The starting design, a 117-residue nanobody, sat against the helices of its target, a helix-turn-helix domain-containing protein from Paenibacillaceae, using all three CDRs and part of its framework. The structures and binding effects described here were computed, and none was measured.

Target: MTKKLGQDFVEFMEEANQIPEVKEYLTSFSVVIGDLVMARRLQLGWTQKQLAERADTTQARISQIEAAHEGVKMGTINKVFKALGLSNINPEYREDAAGKQFIGI

Starting nanobody: EVQLVESGGGLVQPGRSLTLSCAASGSNISKLLMGWYRQAPGKQRELVAAIAPVRTNFADSVKGRFTISRDNAKNSIYLQMNSLRPEDTALYYCARLLRRSPGLAYWGQGTQVTVSS

Structure prediction before any mutation:
Amino acid sequence: MTKKLGQDFVEFMEEANQIPEVKEYLTSFSVVIGDLVMARRLQLGWTQKQLAERADTTQARISQIEAAHEGVKMGTINKVFKALGLSNINPEYREDAAGKQFIGI
Amino acid sequence: EVQLVESGGGLVQPGRSLTLSCAASGSNISKLLMGWYRQAPGKQRELVAAIAPVRTNFADSVKGRFTISRDNAKNSIYLQMNSLRPEDTALYYCARLLRRSPGLAYWGQGTQVTVSS
Repeated sequence: MTKKLGQDFVEFMEEANQIPEVKEYLTSFSVVIGDLVMARRLQLGWTQKQLAERADTTQARISQIEAAHEGVKMGTINKVFKALGLSNINPEYREDAAGKQFIGI
Repeated sequence: EVQLVESGGGLVQPGRSLTLSCAASGSNISKLLMGWYRQAPGKQRELVAAIAPVRTNFADSVKGRFTISRDNAKNSIYLQMNSLRPEDTALYYCARLLRRSPGLAYWGQGTQVTVSS
């Protein structure tokens, strides 16, 4: 694993985020949540089974969350993030929900 | 748990084509950002191509000769490599990419591609 992997990835993501359909996918809640769970679990050095045990859920459920499955109950997501040590979330919003591009509609 | 298994590598002559496969188990990859990396001897690993569920992207180093694709029914991604050159000789890896964490991708063990006369 090389340091230049990070440079290639950053450039790739900048290009990908310029494609509207890809940007919509990458910002969907289930994808964001799945990425956060997986990244933190890997940072802690845990297997999915170890996370499942700590979160009082199943390995299969962890796998579903990490694969961005939309059918996971919020209660389960709460337990998973508690086990991962979540202290706060800082969301970012696009301006188009309240921006000027929205005239007369 | 999650396993990525690459296959389809081998020895080929310059100018020929080859298709690499990556089969995933332990996780459904249909909604995931996936990619192919390669590493030649003495060189750093580089991103070759990546695919999101809705669009395909390429690293510039292959200049449009490679095409990445996805088959959700087989939980697999593929790399079609055309007009192969000796400089494409490398170990090719399949990876699950995270949107913000470039150093945390899951990797397979790789499949060797050798382009030589």

Numbering is sequential along each chain and follows no antibody scheme. CDR1 lay by target Tyr25 and Ala67, CDR2 covered target Phe12 and Val22, and CDR3 reached from target Phe9 to the helix carrying Asp35 and Met38. Each mutant was made from, and compared with, the best design so far, the parent sequence.

L32Y+P53V replaced a leucine resting on target Ala67 and a proline on target Tyr25. The pair seemed to hurt predicted binding badly. The model could not place this mutant reliably; crowding was plausible, but neither swap could be singled out.

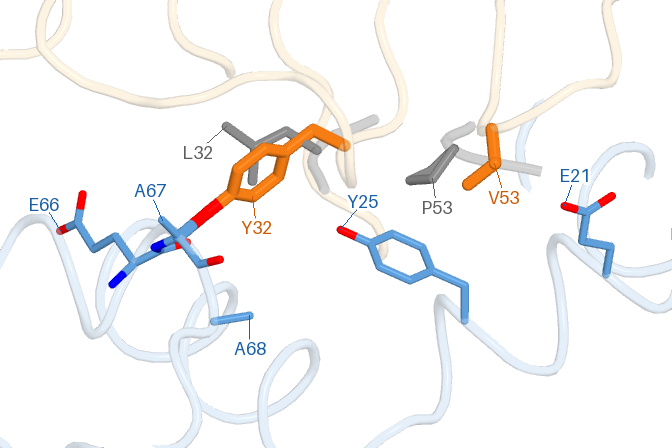
L32Y+P53V near target Tyr25 and Ala67, with old side chains gray, new ones orange and target residues blue. Only one of the repeated predictions is pictured each time, with dashes for its possible hydrogen bonds; the text goes by what most predictions agree on, which may be fewer bonds.

L97T+P102Y changed two CDR3 residues lying on target Phe9, the proline also touching target Gly6. Scoring suggested far poorer binding. No dependable pose emerged, though the loop may have missed its proline or lacked room for tyrosine.

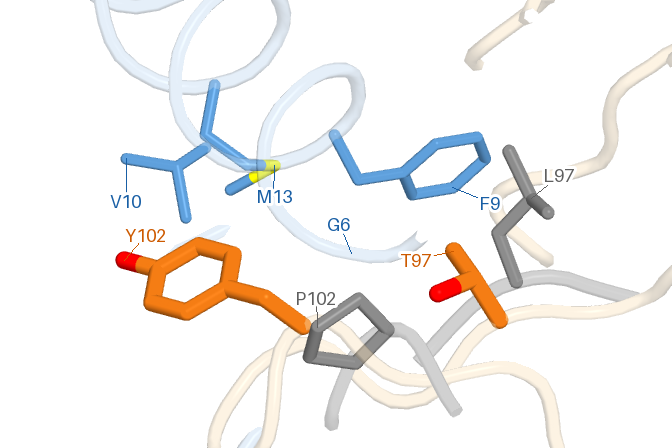
L97T+P102Y beside target Gly6, Phe9 and Val10.

In N28P+R55F+S101A, the outgoing arginine lay on target Ile19 and Val22 and paired with Glu21, while the other two only grazed the target. By the model's reckoning, this was a stronger binder, and it became the parent sequence. Binder Phe55 settled against target Met13, Ala16 and Val22, while the new proline and alanine stayed peripheral. Covering that nonpolar patch probably outweighed the lost salt bridge, although no mutant isolated R55F.

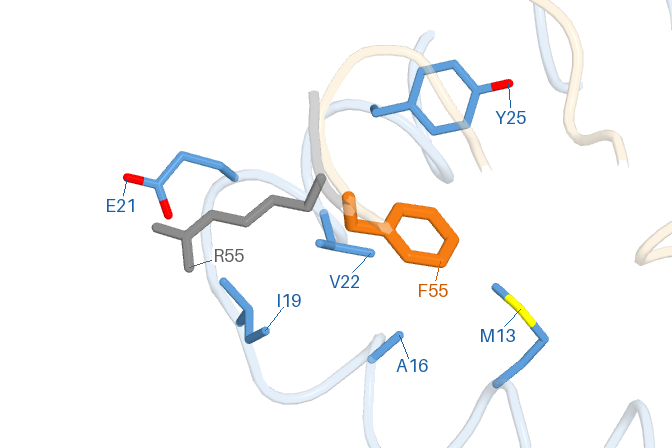
R55F among target Met13, Ala16, Glu21 and Val22.

K31E+L98Y+R100Y replaced a lysine paired with target Glu70, a leucine on target Asp35, Met38 and Ala39, and an arginine along target Asp35 and Leu36. With these engineered in, the target was expected to find the nanobody a far looser partner. Its placement was uncertain, but charge repulsion at binder position 31 and the bulk of the tyrosines were reasonable suspects.

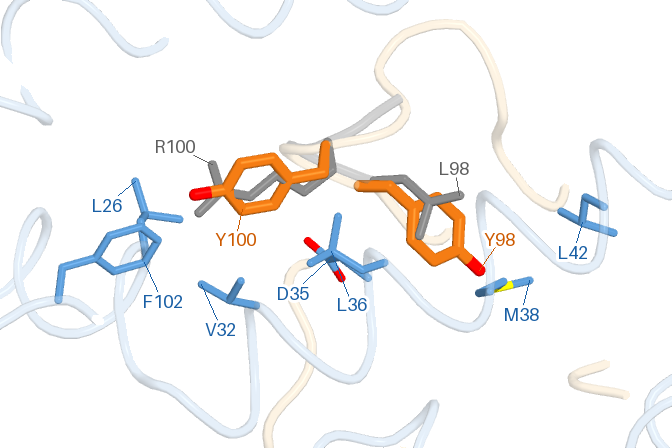
L98Y+R100Y near target Asp35, Leu36 and Met38.

L32D+F58H+R96F altered the leucine on target Ala67, a phenylalanine skimming target Phe12, and an arginine that lay on target Met38 and hydrogen-bonded to the Glu66 backbone. Modelled binding appeared to suffer severely. Without a trustworthy pose, I could only suspect the cost of burying aspartate or losing that hydrogen bond.

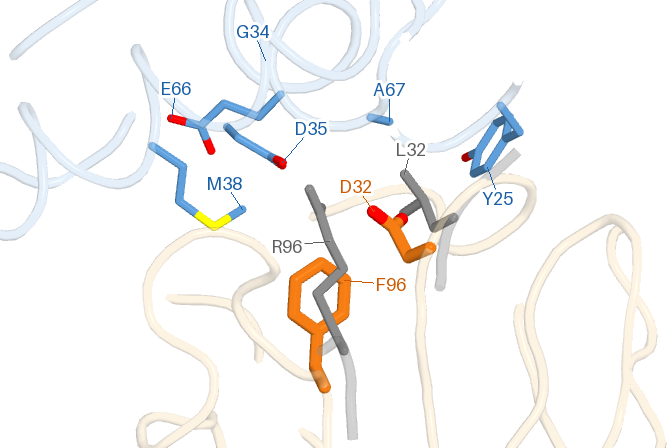
L32D+R96F near target Met38, Glu66 and Ala67.

N57Y+F58K+A101K exchanged an asparagine bonded to the backbone of target Phe12, plus two marginal residues. The calculation suggested essentially unchanged binding, so the parent sequence stayed. Binder Tyr57 lay on target Phe12 and hydrogen-bonded to Asp8. Neither lysine made lasting contact, probably explaining why their charges were tolerated.

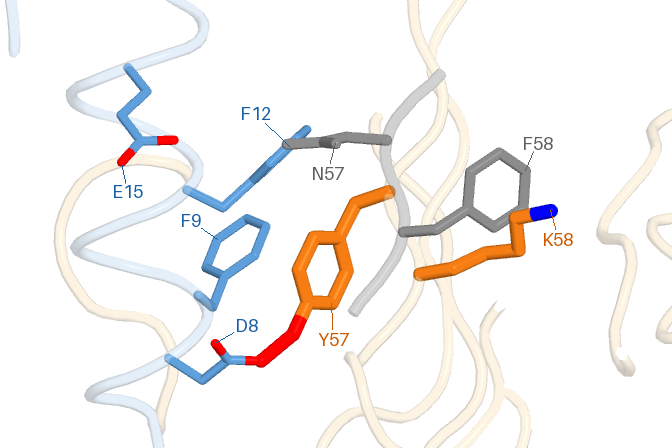
N57Y+F58K beside target Asp8 and Phe12.

F55L+L98Y removed the ring from target Met13, Ala16 and Val22, and changed the leucine on target Met38 and Ala39. The model reckoned this a much weaker binder and found no convincing pose. L98Y had now featured in two such mutants, hinting at limited room, though the missing ring could also have mattered.

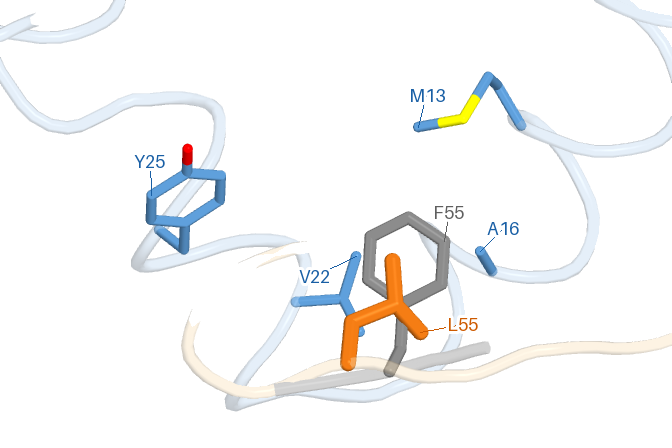
F55L facing target Met13, Ala16 and Val22.

N57T+F58Y+R100T changed two residues by target Phe12 and the arginine along target Asp35 and Leu36. The target was predicted to find this much the same partner, and the swaps were not kept. Binder Thr57 still touched target Phe12, and binder Thr100 retained the arginine's neighbours, bonding to the target Asp35 backbone. Short polar side chains apparently sufficed.

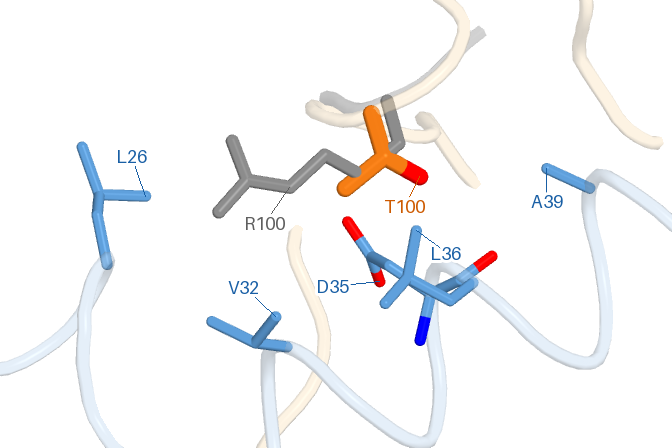
R100T alongside target Asp35 and Leu36.

L97D+R100G+P102L replaced the leucine on target Phe9, that same arginine, and the proline on target Gll6, Phe9 and Val10. Together they seemed hardly to matter for computed binding, and the parent sequence stood. Binder Asp97 stayed against target Phe9, the glycine made only glancing contact, and binder Leu102 moved to target Leu36 and Ala39. The leucine may have made up for packing the arginine had supplied.

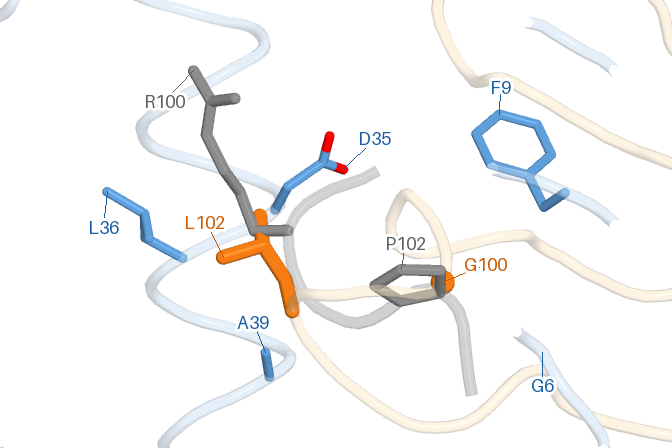
R100G+P102L near target Phe9, Leu36 and Ala39, with the old binder laid onto the new pose.

V54L+L98R+R100N changed a valine on target Val22 and Tyr25, along with the leucine and arginine lining the target's Asp35 helix. Scoring pointed to much poorer binding. No reliable complex was obtained, but a long, charged side chain at binder position 98 probably suited target Met38 and Ala39 badly.

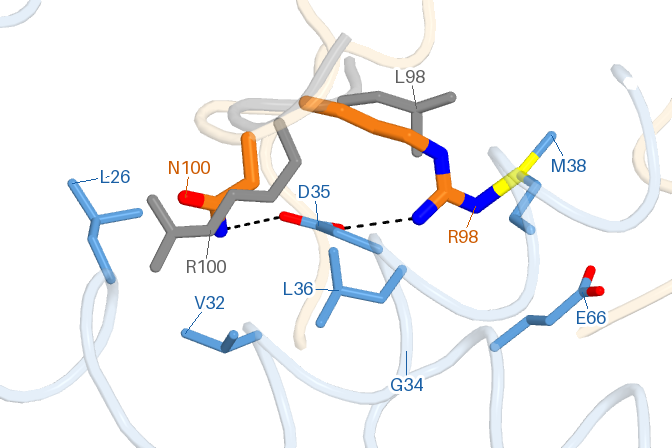
L98R+R100N near target Asp35, Leu36 and Met38.

G26T+A105P+Y106I replaced a glycine whose backbone bonded to target Ser63, an alanine without lasting contact, and a tyrosine on target Met38. The model judged this a stronger binder, making it the parent sequence. Binder Ile106 touched target Leu42 as well as Met38, the threonine only brushed target Ser63, and the proline remained off the interface. Broader aliphatic packing or a stiffer loop could have explained the gain.

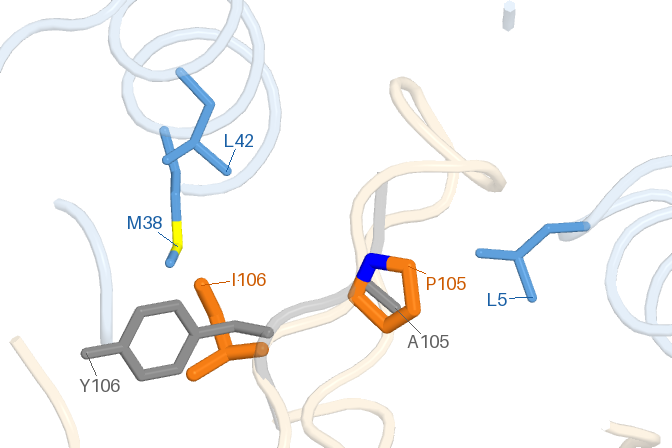
A105P+Y106I near target Leu5, Met38 and Leu42.

P28Y+A50V+P102F changed a proline now resting on target Ala67, an alanine on target Phe12, and the proline by target Phe9. So modified, the nanobody was expected to be a looser partner. The tyrosine barely reached target Ala67, the valine kept its contact, and binder Phe102 shifted to target Ala39 and Gln43. Since leucine had been tolerated there, ring bulk or the accompanying swaps seemed likelier causes than losing that proline alone.

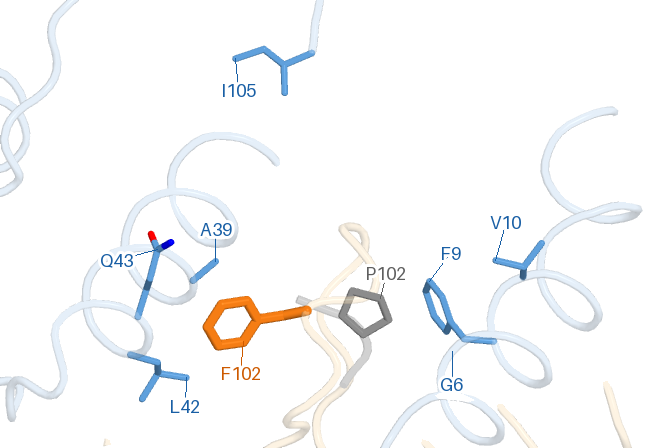
P102F with target Phe9, Ala39 and Gln43.

S27D+L33K+R100H replaced a serine bonded to target Ser63, a leucine among target Phe9, Met13 and Tyr25, and the arginine now paired with target Asp35. The combination seemed to hurt predicted binding. The aspartate kept the serine's bond, binder Lys33 left target Met13 and paired with Asp35, and the histidine retained only target Leu36. The new salt bridge perhaps failed to repay putting a charge in nonpolar surroundings.

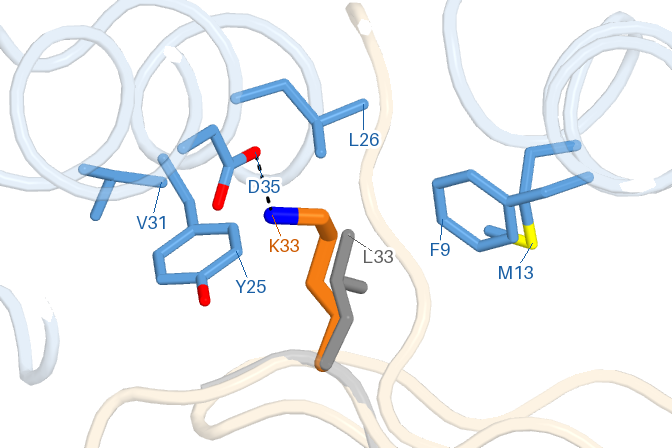
L33K among target Phe9, Met13, Tyr25 and Asp35.

K31V+R100D+A101V removed the partners of target Glu70 and Asp35 and enlarged an alanine on target Ala39. The calculation indicated far poorer binding. Both salt bridges vanished, although binder Val31 kept its backbone bond to target Tyr25 and binder Val101 still touched target Ala39. Binder Asp100 scarcely met the target, plausibly repelled by its Asp35.

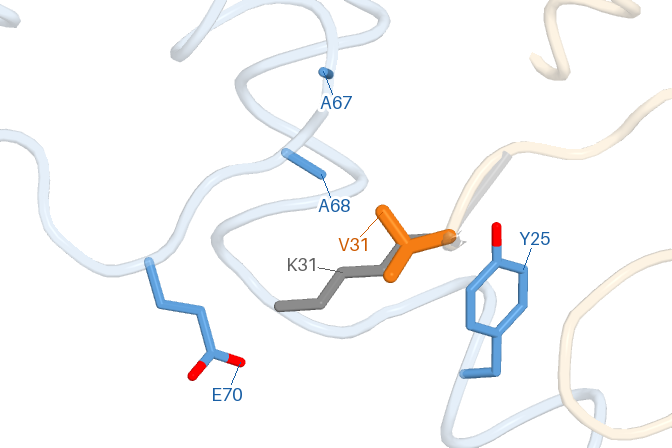
K31V near target Tyr25, Ala68 and Glu70.

V54H+L98V changed the valine on target Glu21, Val22 and Tyr25, and the leucine, which now rested only on target Met38. By the model's estimate, this was a far stronger binder, and it became the parent sequence. Binder His54 lay against target Glu21, and binder Val98 against target Met38 and Ala39. The compact valine may have fitted the helix better, but the swaps were not separated, and such modest contact changes hardly explained so large a gain.

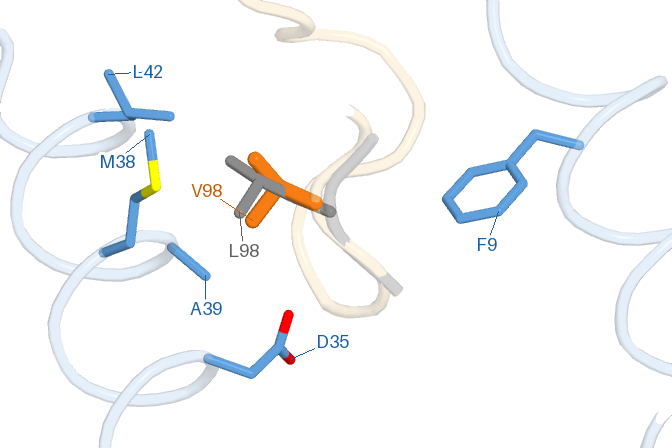
L98V against target Met38 and Ala39.

P28R+R100Y+G103L replaced the proline on target Ala67, the arginine engaging target Asp35, Leu36 and Gln43, and a glycine skimming target Leu5 and Gly6. The target was predicted to find this a much looser partner. Binder Tyr100 lay on target Asp35 and Leu36 without the arginine's polar bonds, and the other new residues made little contact. Since threonine and glycine had been tolerated at that position, added bulk or altered loop shapes seemed likelier causes than lost charge alone.

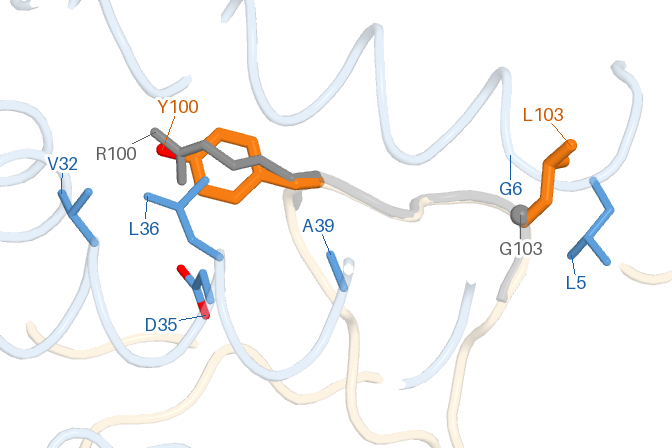
R100Y+G103L near target Leu5, Gly6, Asp35 and Leu36.

The best design overall carried G26T+N28P+V54H+R55F+L98V+S101A+A105P+Y106I. Its interface was confidently modelled, and its predicted binding was far better than the starting design's.

Final nanobody: EVQLVESGGGLVQPGRSLTLSCAASTSPISKLLMGWYRQAPGKQRELVAAIAPHFTNFADSVKGRFTISRDNAKNSIYLQMNSLRPEDTALYYCARLVRRAPGLPIWGQGTQVTVSS

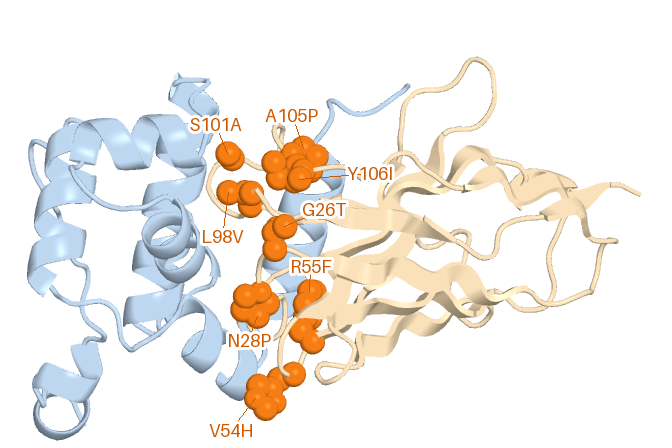
The final complex, with the target pale blue, the binder pale orange and side chains differing from the start as orange spheres.

The predictions favored well-fitted nonpolar side chains against the target's helices, though grouped swaps left each assignment an inference. Binder Phe55 covered target Phe12, Ala16 and Val22, and binder Leu33 lay among target Phe9, Met13 and Tyr25. Branched aliphatic residues at binder positions 98 and 106 suited target Met38, Ala39 and Leu42, while binder Leu32 covered target Ala67. Around this core, the favored design set His54 by target Glu21, Lys31 by target Glu70, Arg96 on the backbone of target Glu66, and Arg100 by target Asp35.

Binder positions 57 and 58 accepted variety, and position 100 tolerated threonine or glycine. The predictions favored avoiding tyrosine or arginine at binder position 98, tyrosine or aspartate at 32 and 100, aromatic rings at 102, lysine at 33, and the loss of Lys31.